# Fitting a nanobody to a glutaredoxin domain

A surface that mixes carboxylates with aromatic and aliphatic side chains poses a double problem: a binder must cover the nonpolar groups without leaving the charged ones short of polar partners. The site here, on a glutaredoxin domain-containing protein from Bacillota, was such a surface.

Target sequence: MEKLIVFGSDKCPDCPPALEELDRKNISYEFVNITDSIPNLKRFLIIRDSNTKFEKIKNNGSVGIPCFYKDGDVFFNIEEIL

Starting nanobody: QVQLQESGGGLVQAGGSLRLSCAASGNLTNNVRMGWYRQAPGKEREFVAGIIHFRPKYADSVKGRFTISRDNAKNTVYLQMNSLKPEDTAVYYCAALDRLVKRDYWGQGTQVTVSS

All structures and effects came from computation, and none from experiment. Numbering runs sequentially along each chain, with no antibody scheme, and residues are the nanobody's unless assigned to the target.

At the start, Asn31 of CDR1 lay against target Glu30 and Phe31. In CDR2, His53 and Phe54 covered target Pro16, Leu19 and Phe31, while Arg55 and Lys57 paired with target Glu20. CDR3 reached from target Asp23 to Glu30. Each step applied swaps to the working design, the best sequence so far, and only favored steps were carried forward.

## Step 1: F54L

F54L lowered predicted affinity. Phe54 had rested against target Asp10 and Phe31, whereas the leucine variant could not be placed reliably. Losing an aromatic partner for target Phe31 may have mattered in this loop setting.

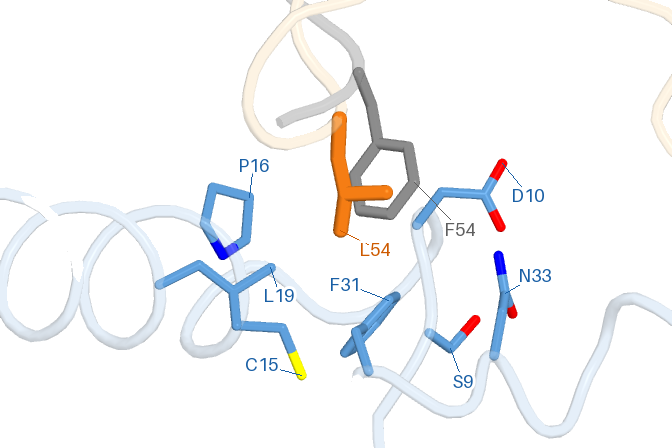
F54L near target Asp10, Leu19 and Phe31, with the old side chain gray, the new one orange and target residues blue. Here and below, any dashes link polar atoms that lie close in one sampled model; only those that persist from model to model count as bonds in the text.

## Step 2: L100P

The calculation disfavored L100P. Leu100 had lain against target Tyr29 and Glu30, and no dependable arrangement emerged with proline. Proline restricts the backbone and lacks an amide hydrogen, either of which could have disturbed CDR3.

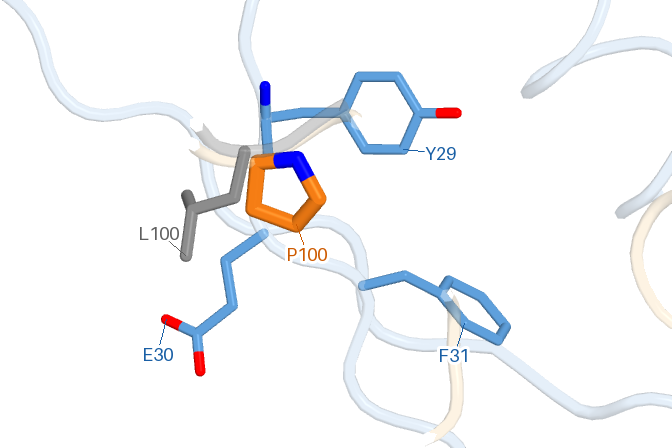
L100P overlaid on the earlier pose, beside target Tyr29 and Glu30.

## Step 3: F54L and K102R

Together, F54L and K102R were predicted to diminish binding. Lys102 had hydrogen-bonded to target Asn26 and touched target Ser28. Arginine preserved the charge but did not rescue F54L, and the new contacts remained uncertain.

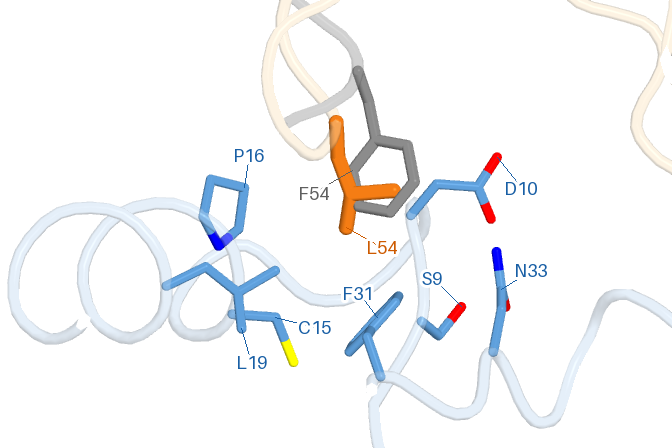
F54L beside target Asp10, Pro16 and Phe31.

## Step 4: N30Q, R33Q and K102R

With N30Q, R33Q and K102R, the nanobody was less likely to bind, by the model. Asn30 had only grazed target Phe31 and Asn33, as Arg33 had target Asp23. The swaps lengthened an amide, removed a charge and altered the partner of target Asn26, but without a trustworthy structure none could be singled out.

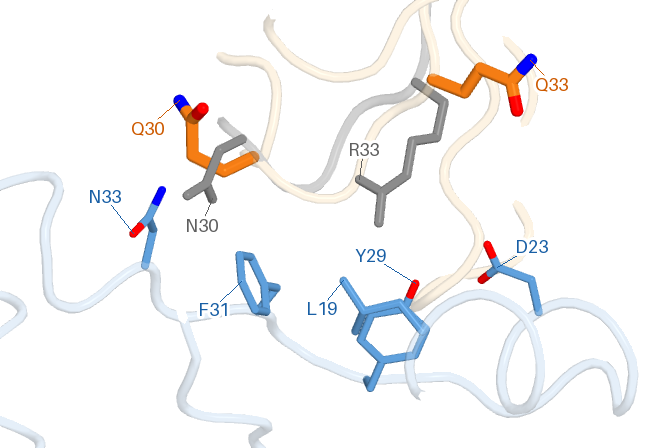
N30Q and R33Q overlaid on the earlier pose, near target Asp23, Phe31 and Asn33.

## Step 5: N30Q, F54L and K102R

Predicted affinity fell with N30Q, F54L and K102R. The partners of target Phe31 and Asn26 changed together, as in step 3, and adding the longer amide at position 30 still left the complex poorly defined.

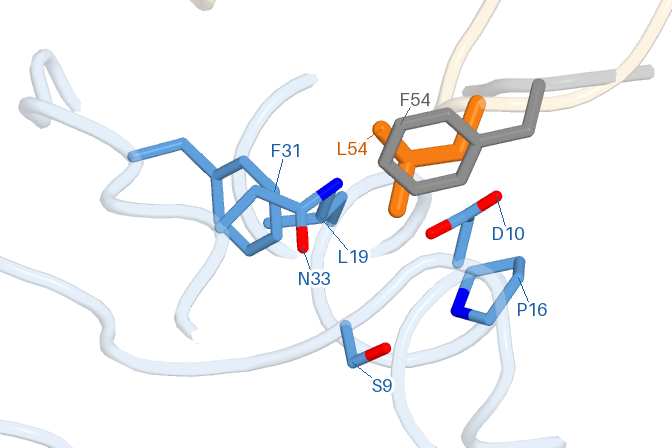
F54L near target Asp10, Leu19 and Phe31.

## Step 6: F54G

F54G was disfavored by the calculation. Glycine left no side chain to cover target Asp10 and Phe31, and it may also have loosened CDR2. The variant's placement was uncertain.

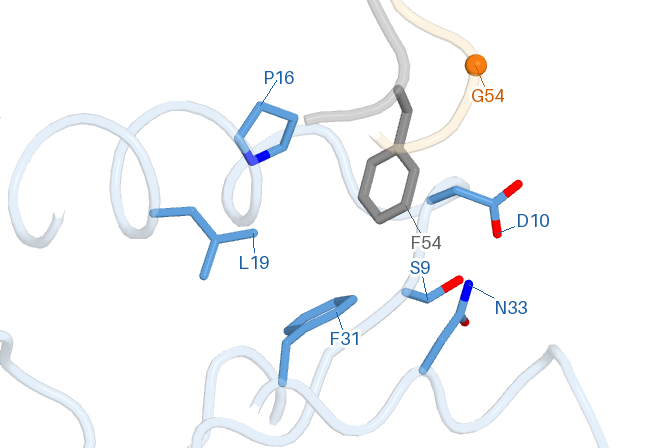
F54G overlaid on the earlier pose, beside target Asp10 and Phe31.

## Step 7: N30Q and F54L

Pairing N30Q with F54L gave lower predicted affinity. Both original residues had bordered target Phe31, and their replacements made no contacts that could be trusted. Since Lys102 was intact, K102R was not needed for a loss like that of step 5.

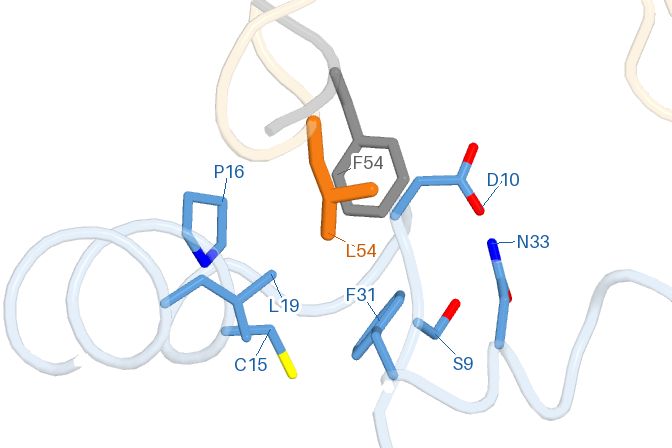
F54L beside target Pro16, Phe31 and Asn33.

## Step 8: N30Q and R33Q

N30Q and R33Q were predicted to diminish binding. The old contacts were marginal and the new ones unresolved, so they explained little. The starting sequence remained the working design.

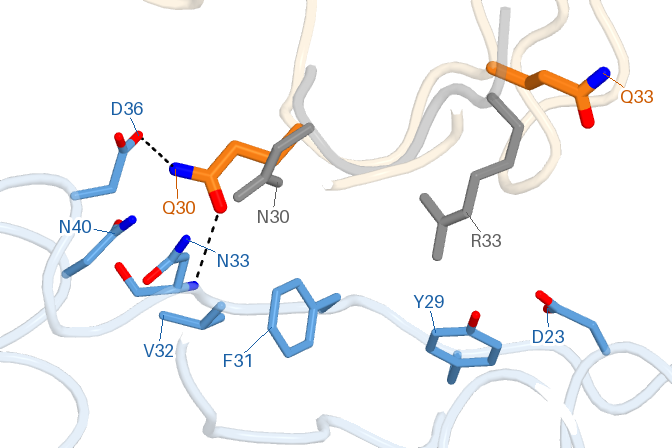
N30Q and R33Q near target Asp23, Phe31 and Asn40.

## Step 9: V32P and F54L

V32P with F54L raised predicted affinity, and both entered the working design. Leu54 kept the contacts with target Asp10 and Phe31 and added target Cys15, Pro16 and Leu19, a largely nonpolar patch suited to a branched hydrocarbon. Arg55 traded its salt bridge to target Glu20 for a hydrogen bond to the backbone of target Asp10. Framework Asn72 bonded to target Asp36, while Asn31 lost its hold on target Glu30 and the Phe31 backbone.

Neither Val32 nor Pro32 touched the target consistently, yet F54L alone had been disfavored. Proline therefore probably acted indirectly, perhaps shaping CDR1 so that the neighboring loop sat differently. It was never tested alone.

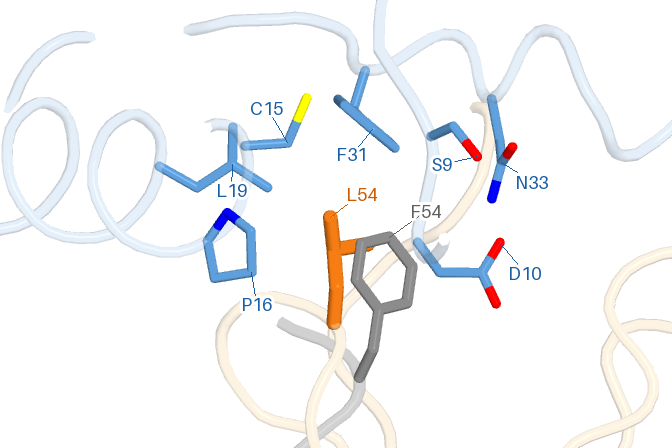
F54L among target Asp10, Cys15, Pro16, Leu19 and Phe31.

## Step 10: K102S

K102S made predicted affinity far lower. Lys102 had still engaged target Asn26 and Ser28, and serine was probably too short to do so. No clear binding geometry emerged.

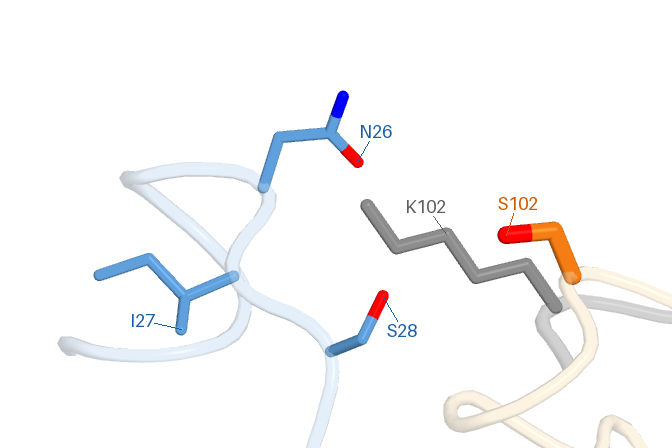
K102S overlaid on the earlier pose, near target Asn26 and Ser28.

## Step 11: L100I

The calculation strongly disfavored L100I. Leu100 had contacted target Lys3 and Tyr29, bonding backbone to backbone with the latter. Isoleucine branches closer to the main chain and may have crowded that pairing, although its position was too uncertain to tell.

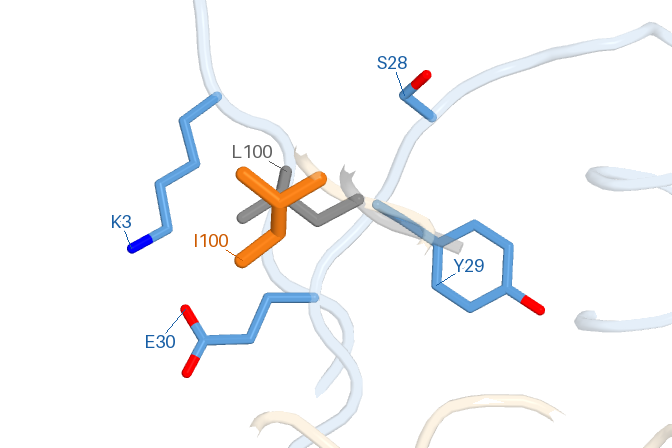
L100I beside target Lys3, Ser28 and Tyr29.

## Step 12: K102T

K102T left the nanobody much less likely to bind, by the model. No reliable contacts replaced lysine's bonds to target Asn26. As with serine, a short hydroxyl side chain apparently could not stand in for a long, charged one.

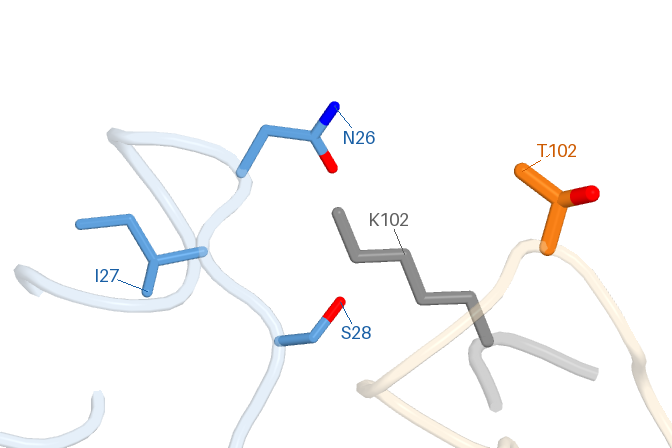
K102T overlaid on the earlier pose, near target Asn26 and Ser28.

## Step 13: H53Y, L54W and K102S

H53Y, L54W and K102S were predicted to diminish binding sharply. His53 had touched target Leu19 and Glu20 and hydrogen-bonded to target Asp23, next to the patch covered by Leu54. Larger rings may have fitted poorly, but the structure was unresolved, and K102S alone had already caused a large loss.

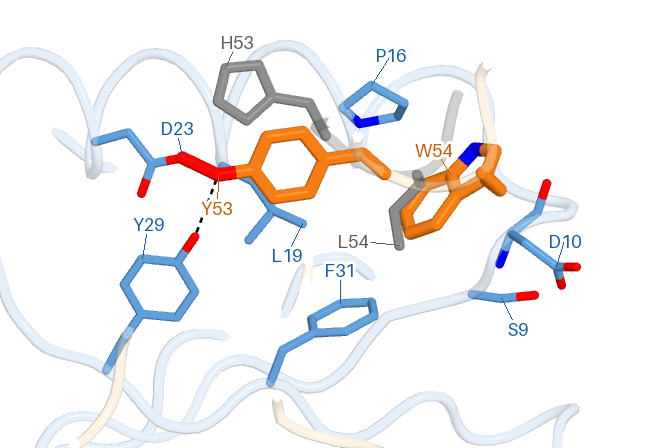
L54W and H53Y near target Leu19, Asp23 and Phe31.

## Step 14: H53G, R55K and R99L

Predicted affinity dropped steeply with H53G, R55K and R99L. These swaps removed the ring bonded to target Asp23, changed the donor to the target Asp10 backbone, and replaced the arginine lying on target Tyr29. With no credible new geometry, their effects could not be separated.

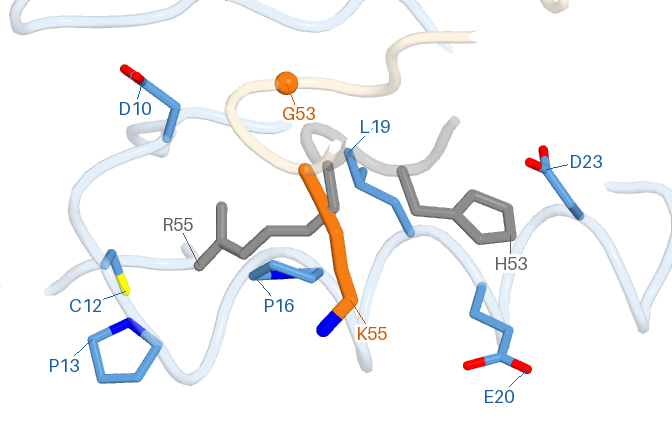
H53G and R55K overlaid on the earlier pose, near target Asp10, Pro16 and Asp23.

## Step 15: R99I and K102Y

R99I with K102Y was heavily disfavored by the calculation. Arg99 had met target Tyr29 and Lys102 target Asn26, whereas their replacements could not be located with confidence. Removing positive charges near target Asp23 may have contributed.

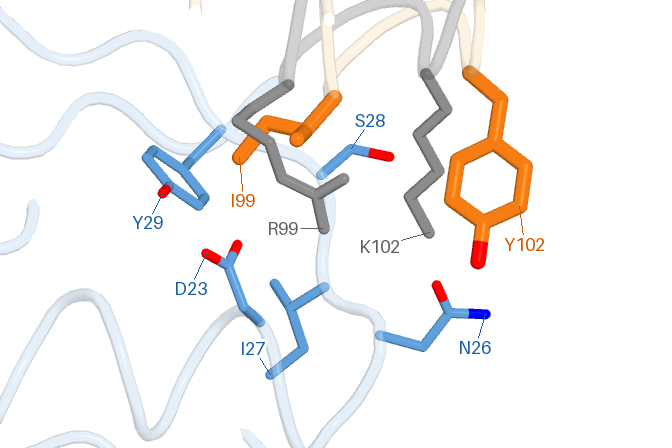
R99I and K102Y overlaid on the earlier pose, near target Asp23, Asn26 and Tyr29.

## Step 16: N30Q, R33Q and K102R

N30Q, R33Q and K102R were predicted to boost binding and joined the working design. Position 30 left target Phe31 to hydrogen-bond with target Asn40, and Asn31 regained its bond to the target Phe31 backbone. At target Asp23, the salt bridge from Arg33 became a hydrogen bond from Gln33, while Arg102 supplied a new salt bridge. Arg102 also kept contact with target Asn26 and Ser28 and bonded to the target Ile27 backbone, as suits a broad guanidinium group.

These same swaps had been disfavored in step 4, so their joint value evidently depended on the background containing Pro32 and Leu54.

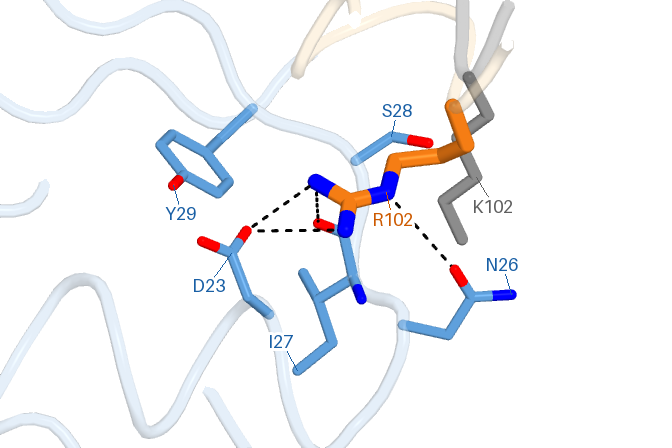
K102R beside target Asp23, Asn26, Ile27 and Ser28.

## Step 17: V101T

The calculation favored V101T, and it was carried forward. Neither residue made lasting contact with the target, so local contacts did not explain the gain. Elsewhere, Gln30 bonded to target Glu30, framework Arg70 formed a salt bridge with target Asp36, and Leu100 settled against target Ser28. Arg102 lost its packing against target Asp23 but kept the salt bridge.

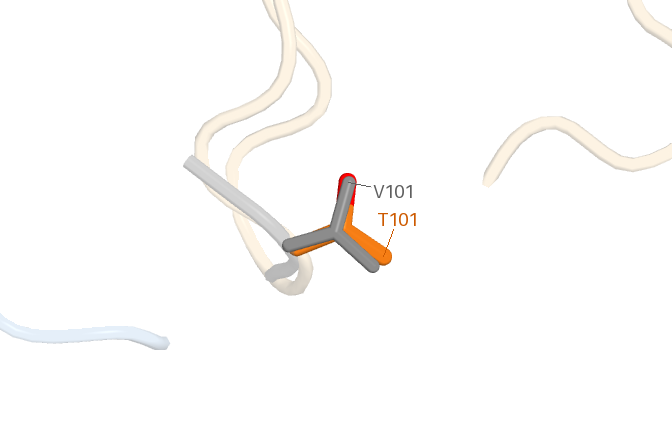
V101T, with no target residue close enough to be drawn.

## Step 18: R102W

With R102W, predicted affinity was much lower. Arg102 had linked target Asp23, Asn26 and Ile27, and the variant had no well-defined fit. A rigid, neutral indole cannot form a salt bridge and probably could not reproduce those hydrogen bonds.

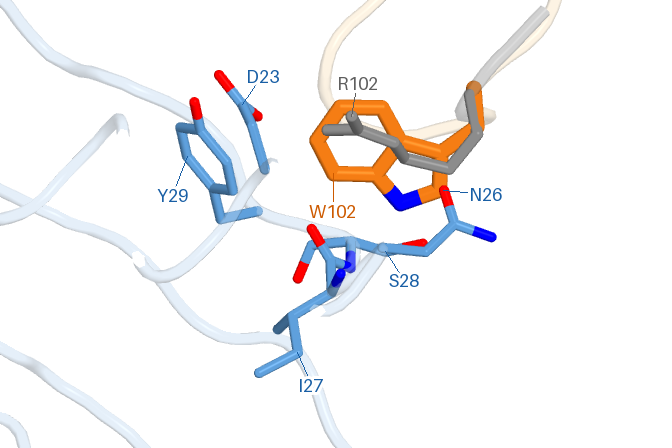
R102W overlaid on the earlier pose, near target Asp23, Asn26 and Ile27.

## Step 19: Q33E, R55N and L100R

By the model, Q33E, R55N and L100R made binding far less likely. They put a negative charge near target Asp23, shortened the side chain reaching target Asp10, and put a positive charge where Leu100 had met target Lys3. Any of these could have hurt, and the uncertain structure did not distinguish among them.

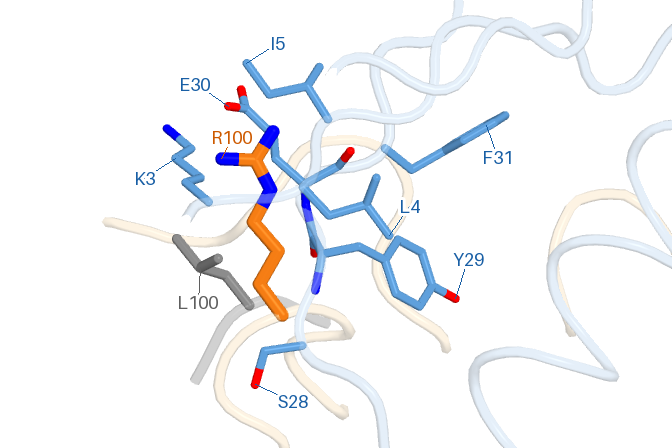
L100R overlaid on the earlier pose, near target Lys3, Ser28 and Tyr29.

## The resulting design and the target's preferences

The best design, reached in step 17, carried N30Q, V32P, R33Q, F54L, V101T and K102R. Its predicted affinity was far higher than that of the start, and its interface was modelled with confidence.

Final nanobody: QVQLQESGGGLVQAGGSLRLSCAASGNLTQNPQMGWYRQAPGKEREFVAGIIHLRPKYADSVKGRFTISRDNAKNTVYLQMNSLKPEDTAVYYCAALDRLTRRDYWGQGTQVTVSS

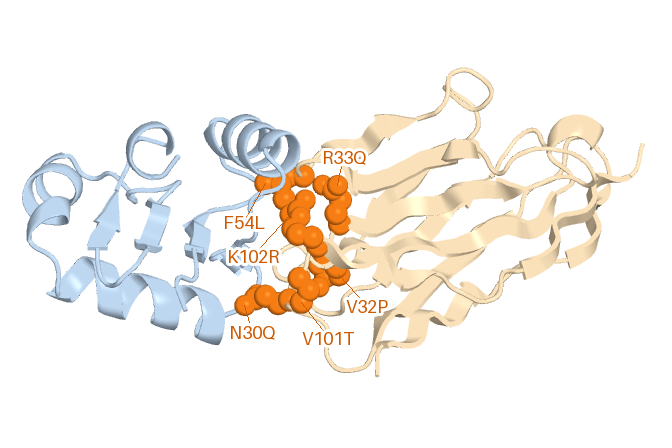
The final complex, with the target pale blue, the nanobody pale orange and the changed side chains as orange spheres.

The predictions favored leucine at position 54, accompanied by Pro32, against target Cys15, Pro16, Leu19 and Phe31. They favored leucine again at position 100, where the backbone paired with target Tyr29. Around target Asp23, they supported hydrogen bonding from His53 and positive charge from Arg99 and Arg102, the latter long enough to reach target Asn26 and Ile27 as well. Polar Gln30, Arg55, Arg70 and Asn72 secured the edges, while Thr101 appeared to help indirectly.

The predictions argued against short or aromatic residues at position 102, proline or isoleucine at 100, and glycine at 54. They also argued against judging swaps apart from their background: Leu54 was favored only with Pro32, and the combination of Gln30, Gln33 and Arg102 only once that pair was in place.